# Fitting a nanobody to a charged strand of a bacterial toxin

A strand that mixes charged and greasy side chains poses an awkward problem. A binder must pair with its backbone and cover its nonpolar patches without leaving charges buried and unpartnered. Here that surface belongs to a toxin from Deltaproteobacteria, and the binder is a nanobody.

Target sequence: MEFEWDSEKSRFNKIKHDVSFEEAIAVWENIHMEVRNLAHSEDTEKRSATMGWIGKKLYVVIWTKRKNKIRIISVRRAREREEAIFFKKVQE

Starting nanobody: QVQLQESGGGLVQPGGSLRLSCAASGFTVSDYSMGWFRQAPGKEREFVAASLSALGNTNYADSVKGRFTISTDNAKNTVYLQMNSLNSGDTAVYYCAASQVTISGRPLPSYFDYWGQGTQVTVSS

The two are predicted to dock like this:
Amino acid sequence: MEFEWDSEKSRFNKIKHDVSFEEAIAVWENIHMEVRNLAHSEDTEKRSATMGWIGKKLYVVIWTKRKNKIRIISVRRAREREEAIFFKKVQE
Amino acid sequence: QVQLQESGGGLVQPGGSLRLSCAASGFTVSDYSMGWFRQAPGKEREFVAASLSALGNTNYADSVKGRFTISTDNAKNTVYLQMNSLNSGDTAVYYCAASQVTISGRPLPSYFDYWGQGTQVTVSS
């Protein structure tokens, strides 16, 4: 699995959310949940979301496909309702 | 309204081939995780093949790997299962399944929210 990102956006994400895009790669290392091609305008590149573990906490990574690479766009902590969905699906 | 319609099942001799089709409506197949499951009489529904990730990753049950291929035709909003080198162990009702959410690891039926009615595949001499 190959990753890419804008280094300045990763730095800004670390400031804003206390997590860099390099750290975000960890969401793919364990059980994770993906929603592909999020509802978006036809004028923008379709995005996917992956929710998984970084350490002991759940995060949501927003990304887009570039050839066979994952281009990371943003990463943040999962919200309470997103965590509930994760646990419901994973434990079923 | 999401709907899935399988077709292409039938009777085939051992060693033969079939292609199953799953026509989808109410959503775009490239936006969803698409899978094929099968159920033989007296057995639980088992995983066959899936297109699970936006990266185009595919996953196959060990019993069909190398013989079956999942594919899509986005223009027709249709998912296919090409089945080659069929044997009697492949006799089952085949179901198309869809979910907007993908769970990593081996696909389970509980991961999929939408199901077709199934198409019978019978392999007999």

Nothing here is measured in a laboratory: structures and outcomes alike come from computation. Residues are numbered sequentially along each chain, not by an antibody scheme.

The site centers on the target's strand from Met33 to Arg36. At the start, the binder's CDR1 loop meets Arg36 and Asn37, CDR2 reaches from Glu34 to Trp63, Lys65 and Ile70, and CDR3 runs along Ile31 to Glu34 and out to Lys89. Each mutant is compared with the working design, the best so far, which is initially the starting nanobody.

## The loops around Arg36 and Asn37

With p.Ser30Ala+p.Ser110Asp, the binder is predicted to bind much worse. Its Ser30, in CDR1, hydrogen-bonds to the target's Asn37 through a backbone contact, while Ser110 in CDR3 only grazes the target's Lys89 and Glu92. The mutant has no reliable modelled pose, so neither the lost hydroxyl nor the added charge can be singled out.

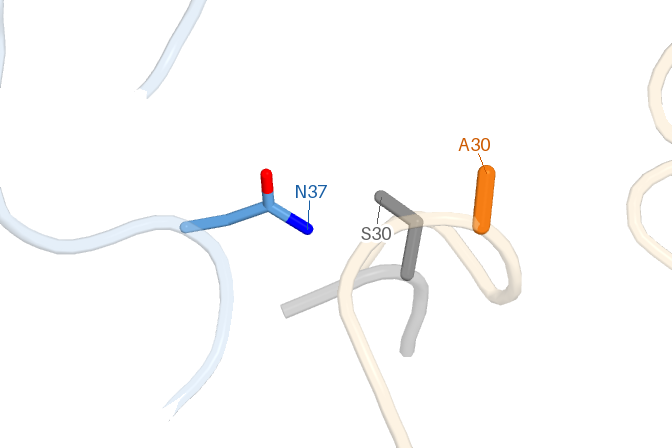
The p.Ser30Ala edit beside the target's Asn37, with the old side chain gray, the new one orange and target residues blue. Throughout, dashed lines are the polar contacts of just the one model drawn; the text counts only contacts that most of the models share.

Predicted binding strength for p.Ser53Asp+p.Ala54Glu is far below that of the working design. In CDR2, Ser53 hydrogen-bonds to the target's Glu34 and Arg36, whereas Asp53 hardly reaches either. Glu54 still lies against Arg36 and gains a backbone hydrogen bond with Lys65, but loses alanine's contacts with Glu34 and Trp63. The binder's Leu55 also leaves Trp63. Adding acids beside the acidic Glu34 plausibly pushes the loop away.

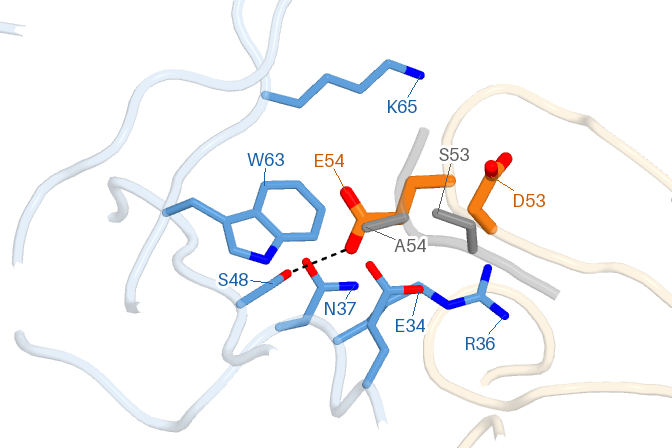
The p.Ser53Asp and p.Ala54Glu edits among the target's Glu34, Arg36, Trp63 and Lys65.

## The Glu34 strand and its neighbors

The pair p.Asn57Ser+p.Thr102Val is expected to lower affinity sharply. Asn57 in CDR2 has no lasting target contact, but Thr102 in CDR3 pairs backbone to backbone with the target's Glu34. Valine keeps threonine's shape and could in principle keep that bond. No convincing complex emerges, and the contacts do not explain why.

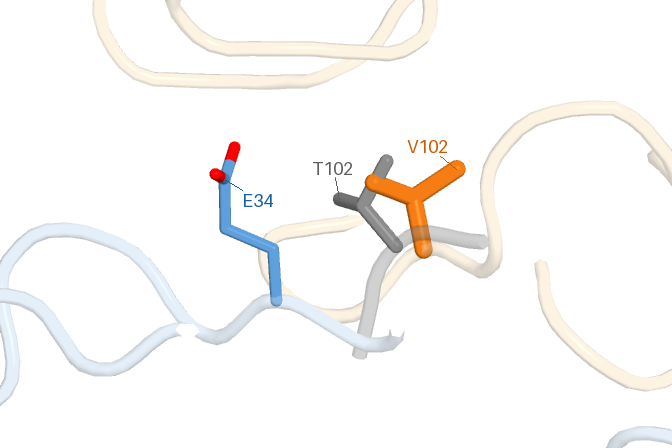
The p.Thr102Val edit next to the target's Glu34.

For p.Asp31Thr+p.Thr102Lys, the computed verdict is strongly unfavorable. The binder's Asp31 rests on the target's Asn37, hydrogen-bonds to it and forms a salt bridge with Lys46. Threonine cannot supply that charge. Lys102 might seem a natural partner for Glu34, but the mutant finds no dependable pose in which to show such a pairing.

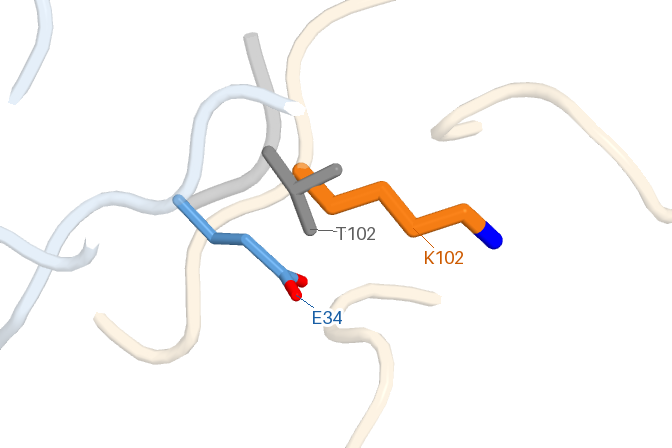
The p.Thr102Lys edit beside the target's Glu34.

If p.Val29Thr+p.Val101Pro is introduced, modelled binding becomes much weaker. The binder's Val29 only brushes the target's Arg36, while Val101 sits against Met33. The mutant cannot be placed with confidence. Proline restricts the backbone and may distort the adjacent pairing with Glu34, although its effect is not isolated.

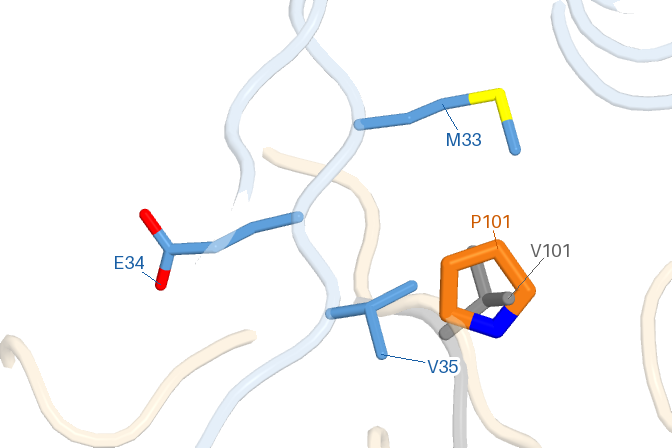
The p.Val101Pro edit near the target's Met33, Glu34 and Val35.

The p.Leu52Ile+p.Ser53Met mutant seems, by prediction, to bind far more weakly than the working design. Leu52 in CDR2 skims the target's Glu34 and Arg36, and Ser53 hydrogen-bonds to both. No trustworthy pose results. Methionine replaces a small hydroxyl-bearing side chain with a long nonpolar one, which may crowd this polar spot.

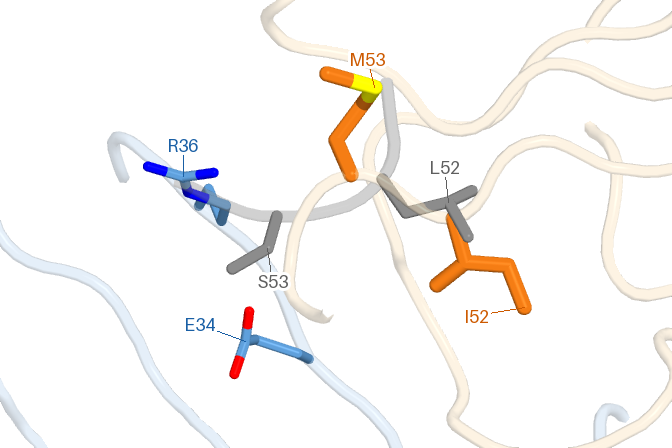
The p.Leu52Ile and p.Ser53Met edits by the target's Glu34 and Arg36.

Making p.Ser33Thr+p.Thr102Gly is expected to cost a great deal of affinity. The binder's Ser33 has only a glancing contact with the target's Arg36. Glycine at 102 could loosen the backbone that pairs with Glu34, but that remains a guess because the complex is too uncertain to read.

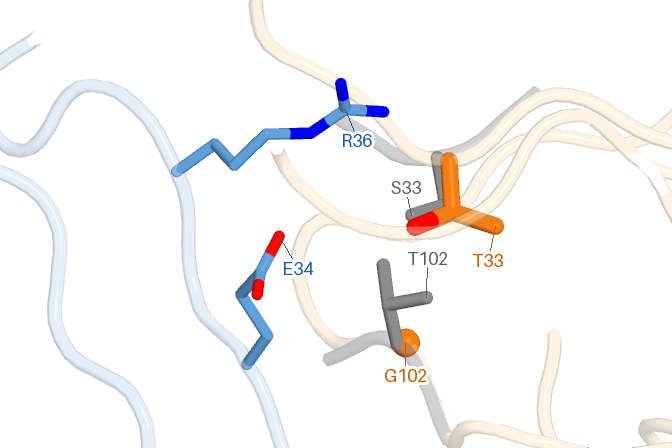
The p.Ser33Thr and p.Thr102Gly edits near the target's Glu34 and Arg36.

## The CDR3 face, from His32 to Lys89

The predicted verdict on p.Ile103Lys+p.Tyr111Val is unfavorable. The binder's Ile103 nestles against the target's Ile31, Met33 and Lys89, whereas Lys103 rests on Val90 instead. Val111 gains a backbone hydrogen bond with Lys89, which tyrosine scarcely touched. Elsewhere, the binder's Gln100 gains hydrogen bonds to Arg36 as Ser53 loses its own. The new bonds apparently do not make up for taking a hydrophobic side chain off a largely greasy patch.

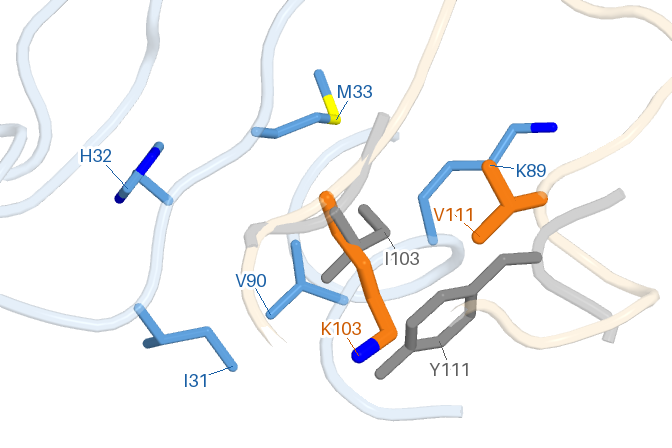
The p.Ile103Lys and p.Tyr111Val edits with the target's Ile31, Met33, Lys89 and Val90.

Given p.Ser30Gly+p.Thr102Tyr, the binder is predicted to bind better. Tyr102 keeps the backbone pairing with the target's Glu34 and now also lies against that residue. Gly30 makes a backbone hydrogen bond with Arg36, replacing serine's bond with Asn37. A broad ring may shelter the strand pairing in a way that valine, lysine and glycine do not, while glycine at 30 may let CDR1 settle differently. The credit cannot be divided, and both edits enter the working design.

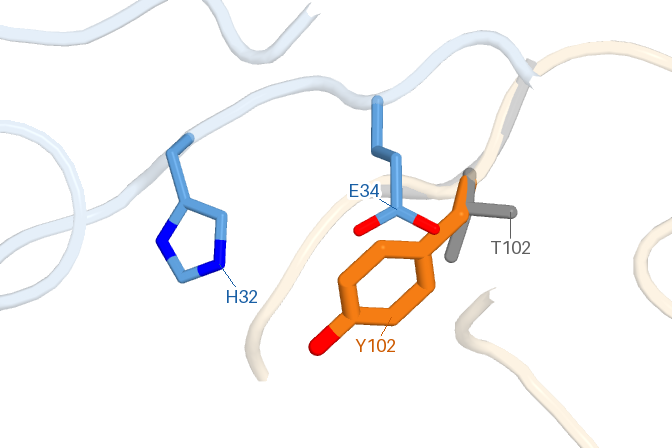
The p.Thr102Tyr edit beside the target's His32 and Glu34.

Computed binding strength for p.Tyr32Arg+p.Ser104Asp falls far below that of the new working design. The binder's Tyr32 has a backbone hydrogen bond with the target's Arg36, and Ser104 grips His32 through packing and both backbone and side-chain hydrogen bonds. No credible pose remains. Arg32 may repel Arg36, and aspartate lacks the hydroxyl that lets serine donate a hydrogen bond.

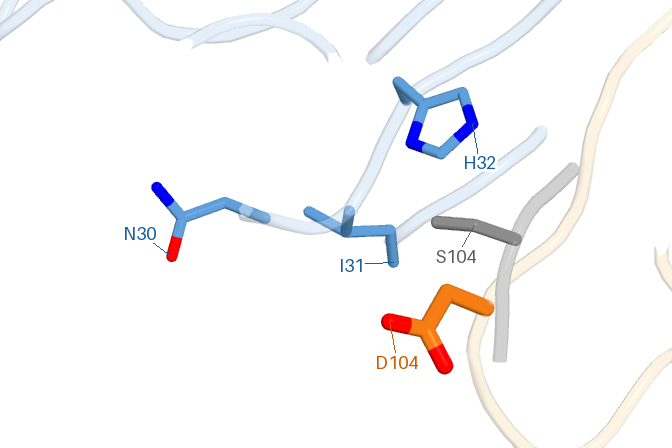
The p.Ser104Asp edit near the target's Asn30, Ile31 and His32.

## Arg36 and the Trp63 patch

The combination p.Tyr32Asp+p.Ser53Leu is expected to reduce affinity greatly. Both original binder residues make backbone hydrogen bonds with the target's Arg36. Asp32 holds no consistent contact, despite its complementary charge, and Leu53 merely grazes the arginine. The binder's Ala54 also loses its hold on Glu34 and Trp63. Together with the aspartate and methionine mutants, this suggests that position 53 has little room beyond serine.

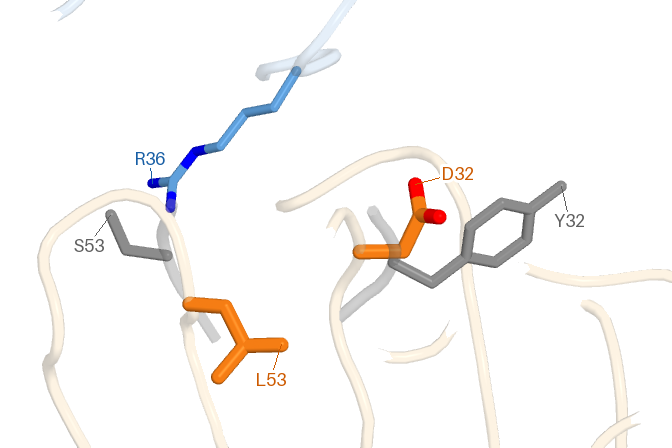
The p.Tyr32Asp and p.Ser53Leu edits near the target's Arg36, with the old binder laid onto the new pose.

For p.Tyr32Trp+p.Leu55Asp, the modelled verdict is neutral, and the working design stays. The binder's Leu55 covers the target's Met1, Trp63, Lys65 and Ile70, and Asp55 trades that packing for salt bridges with Arg36 and Lys65. Trp32 has no stable contact. The binder's Gly30, Leu52 and Ser53 lose their backbone bonds with Arg36, while Gln100 and Val101 settle against the target's Val35. Gains and losses appear to cancel in a rearranged interface.

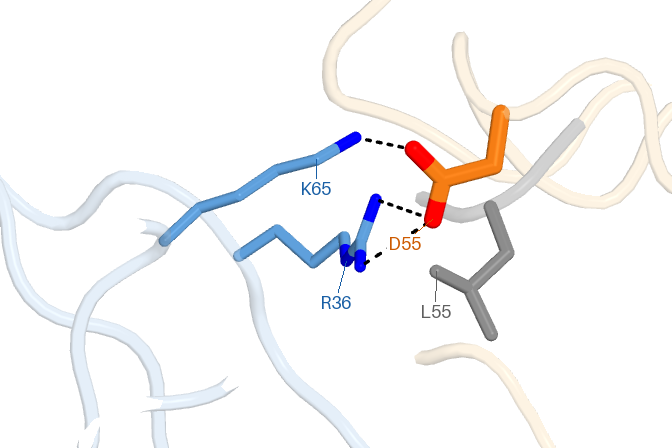
The p.Leu55Asp edit with the target's Arg36 and Lys65, the old binder laid onto the new pose.

With p.Asp31Leu+p.Leu108Ile, predicted binding is worse. The binder's Leu31 still touches the target's Asn37 but cannot form aspartate's hydrogen bond. Ile108 in CDR3 loses leucine's faint contact with Glu92. The binder's Tyr32, Leu52 and Ser53 also release their backbone bonds with Arg36, so Asp31 may help hold the neighboring loops in place.

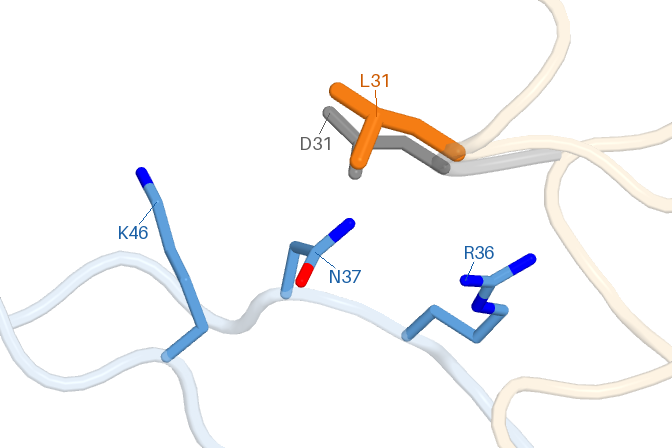
The p.Asp31Leu edit among the target's Arg36, Asn37 and Lys46.

The p.Ala54Tyr+p.Gln100Thr mutant has a far lower predicted binding strength than the working design. Tyr54 keeps alanine's packing on the target's Arg36 and Trp63 and adds packing and a hydrogen bond at Lys65, but loses the backbone bond with Glu34. Thr100, like glutamine, only skims the strand. The binder's Leu52 and Ser53 lose their bonds with Arg36. As with glutamate, a larger residue at 54 seems to lever CDR2 off the strand.

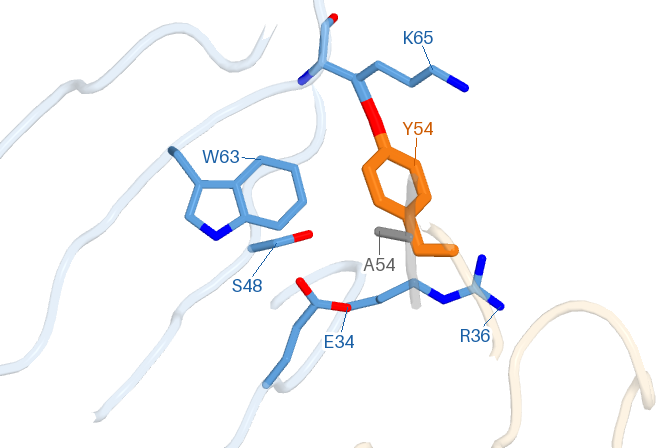
The p.Ala54Tyr edit among the target's Glu34, Arg36, Trp63 and Lys65.

## CDR2 and CDR3 across the strand

Introducing p.Leu55Met+p.Tyr102Phe is expected to lower affinity. Phe102 preserves tyrosine's pairing and packing with the target's Glu34. Met55, however, keeps only Ile70 from leucine's patch, and the binder's Leu52 and Ala54 lose backbone bonds with Arg36 and Glu34, respectively. Methionine is the likelier cause, since it gives up packing without the salt bridges that aspartate offers in exchange.

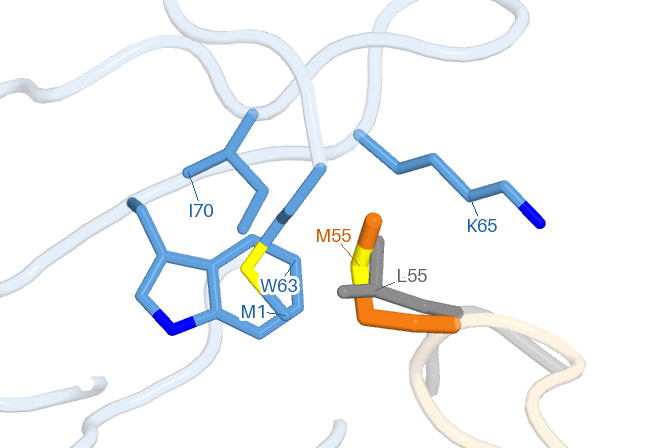
The p.Leu55Met edit near the target's Met1, Trp63, Lys65 and Ile70.

For p.Leu52Ile+p.Tyr102Phe, the computed verdict is favorable. Phe102 keeps the backbone pairing and now lies against both Glu34 and Arg36 of the target, so tyrosine's hydroxyl appears dispensable. Ile52 makes no persistent contact, and positions 32, 52 and 53 of the binder lose their backbone bonds with Arg36. In return, Ala54 gains such a bond and packs against Glu34. Isoleucine may act indirectly by reseating CDR2. Each edit has also appeared in a losing mutant, so the gain belongs to the pair, and both are kept.

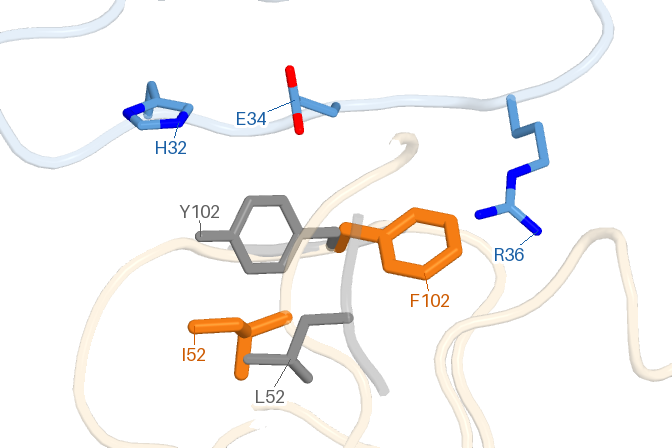
The p.Leu52Ile and p.Tyr102Phe edits with the target's His32, Glu34 and Arg36.

## What the target asks of a binder

The best design overall carries p.Ser30Gly+p.Leu52Ile+p.Thr102Phe. It is predicted to bind far better than the starting nanobody, although its modelled interface is only moderately certain.

Final nanobody: QVQLQESGGGLVQPGGSLRLSCAASGFTVGDYSMGWFRQAPGKEREFVAASISALGNTNYADSVKGRFTISTDNAKNTVYLQMNSLNSGDTAVYYCAASQVFISGRPLPSYFDYWGQGTQVTVSS

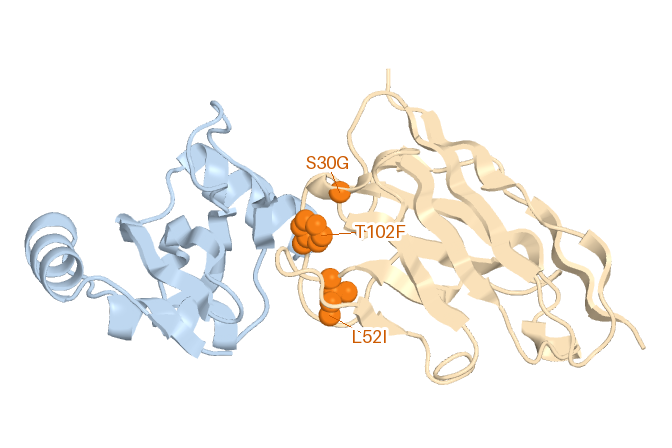
The final complex, with the target pale blue, the binder pale orange and the side chains that differ from the start as orange spheres.

The predictions favor a CDR3 that pairs with the target's backbone at His32 and Glu34. That segment suits an aromatic ring at binder position 102, hydrophobic Val101 and Ile103 against the target's Met33, and a small hydrogen-bonding Ser104 at His32. Farther along, the binder's Tyr111 and Asp113 hold the target's Lys89.

In CDR2, they favor small residues at 53 and 54, with Ile52 alongside and Leu55 covering the target's Trp63, Lys65 and Ile70. Aspartate at 55, paired with Trp32, only breaks even. In CDR1, the favored arrangement has Gly30 bonding to the target's Arg36 and polar Asp31 meeting Asn37.

The changes to avoid, with the caution that each is tested alongside another edit, are bulk or acidity at binder positions 53 and 54, proline at 101, charge at 32, 103 or 104, and loss of Asp31. On this target, the predictions tend to reward packing that preserves the backbone pairing more than added charges.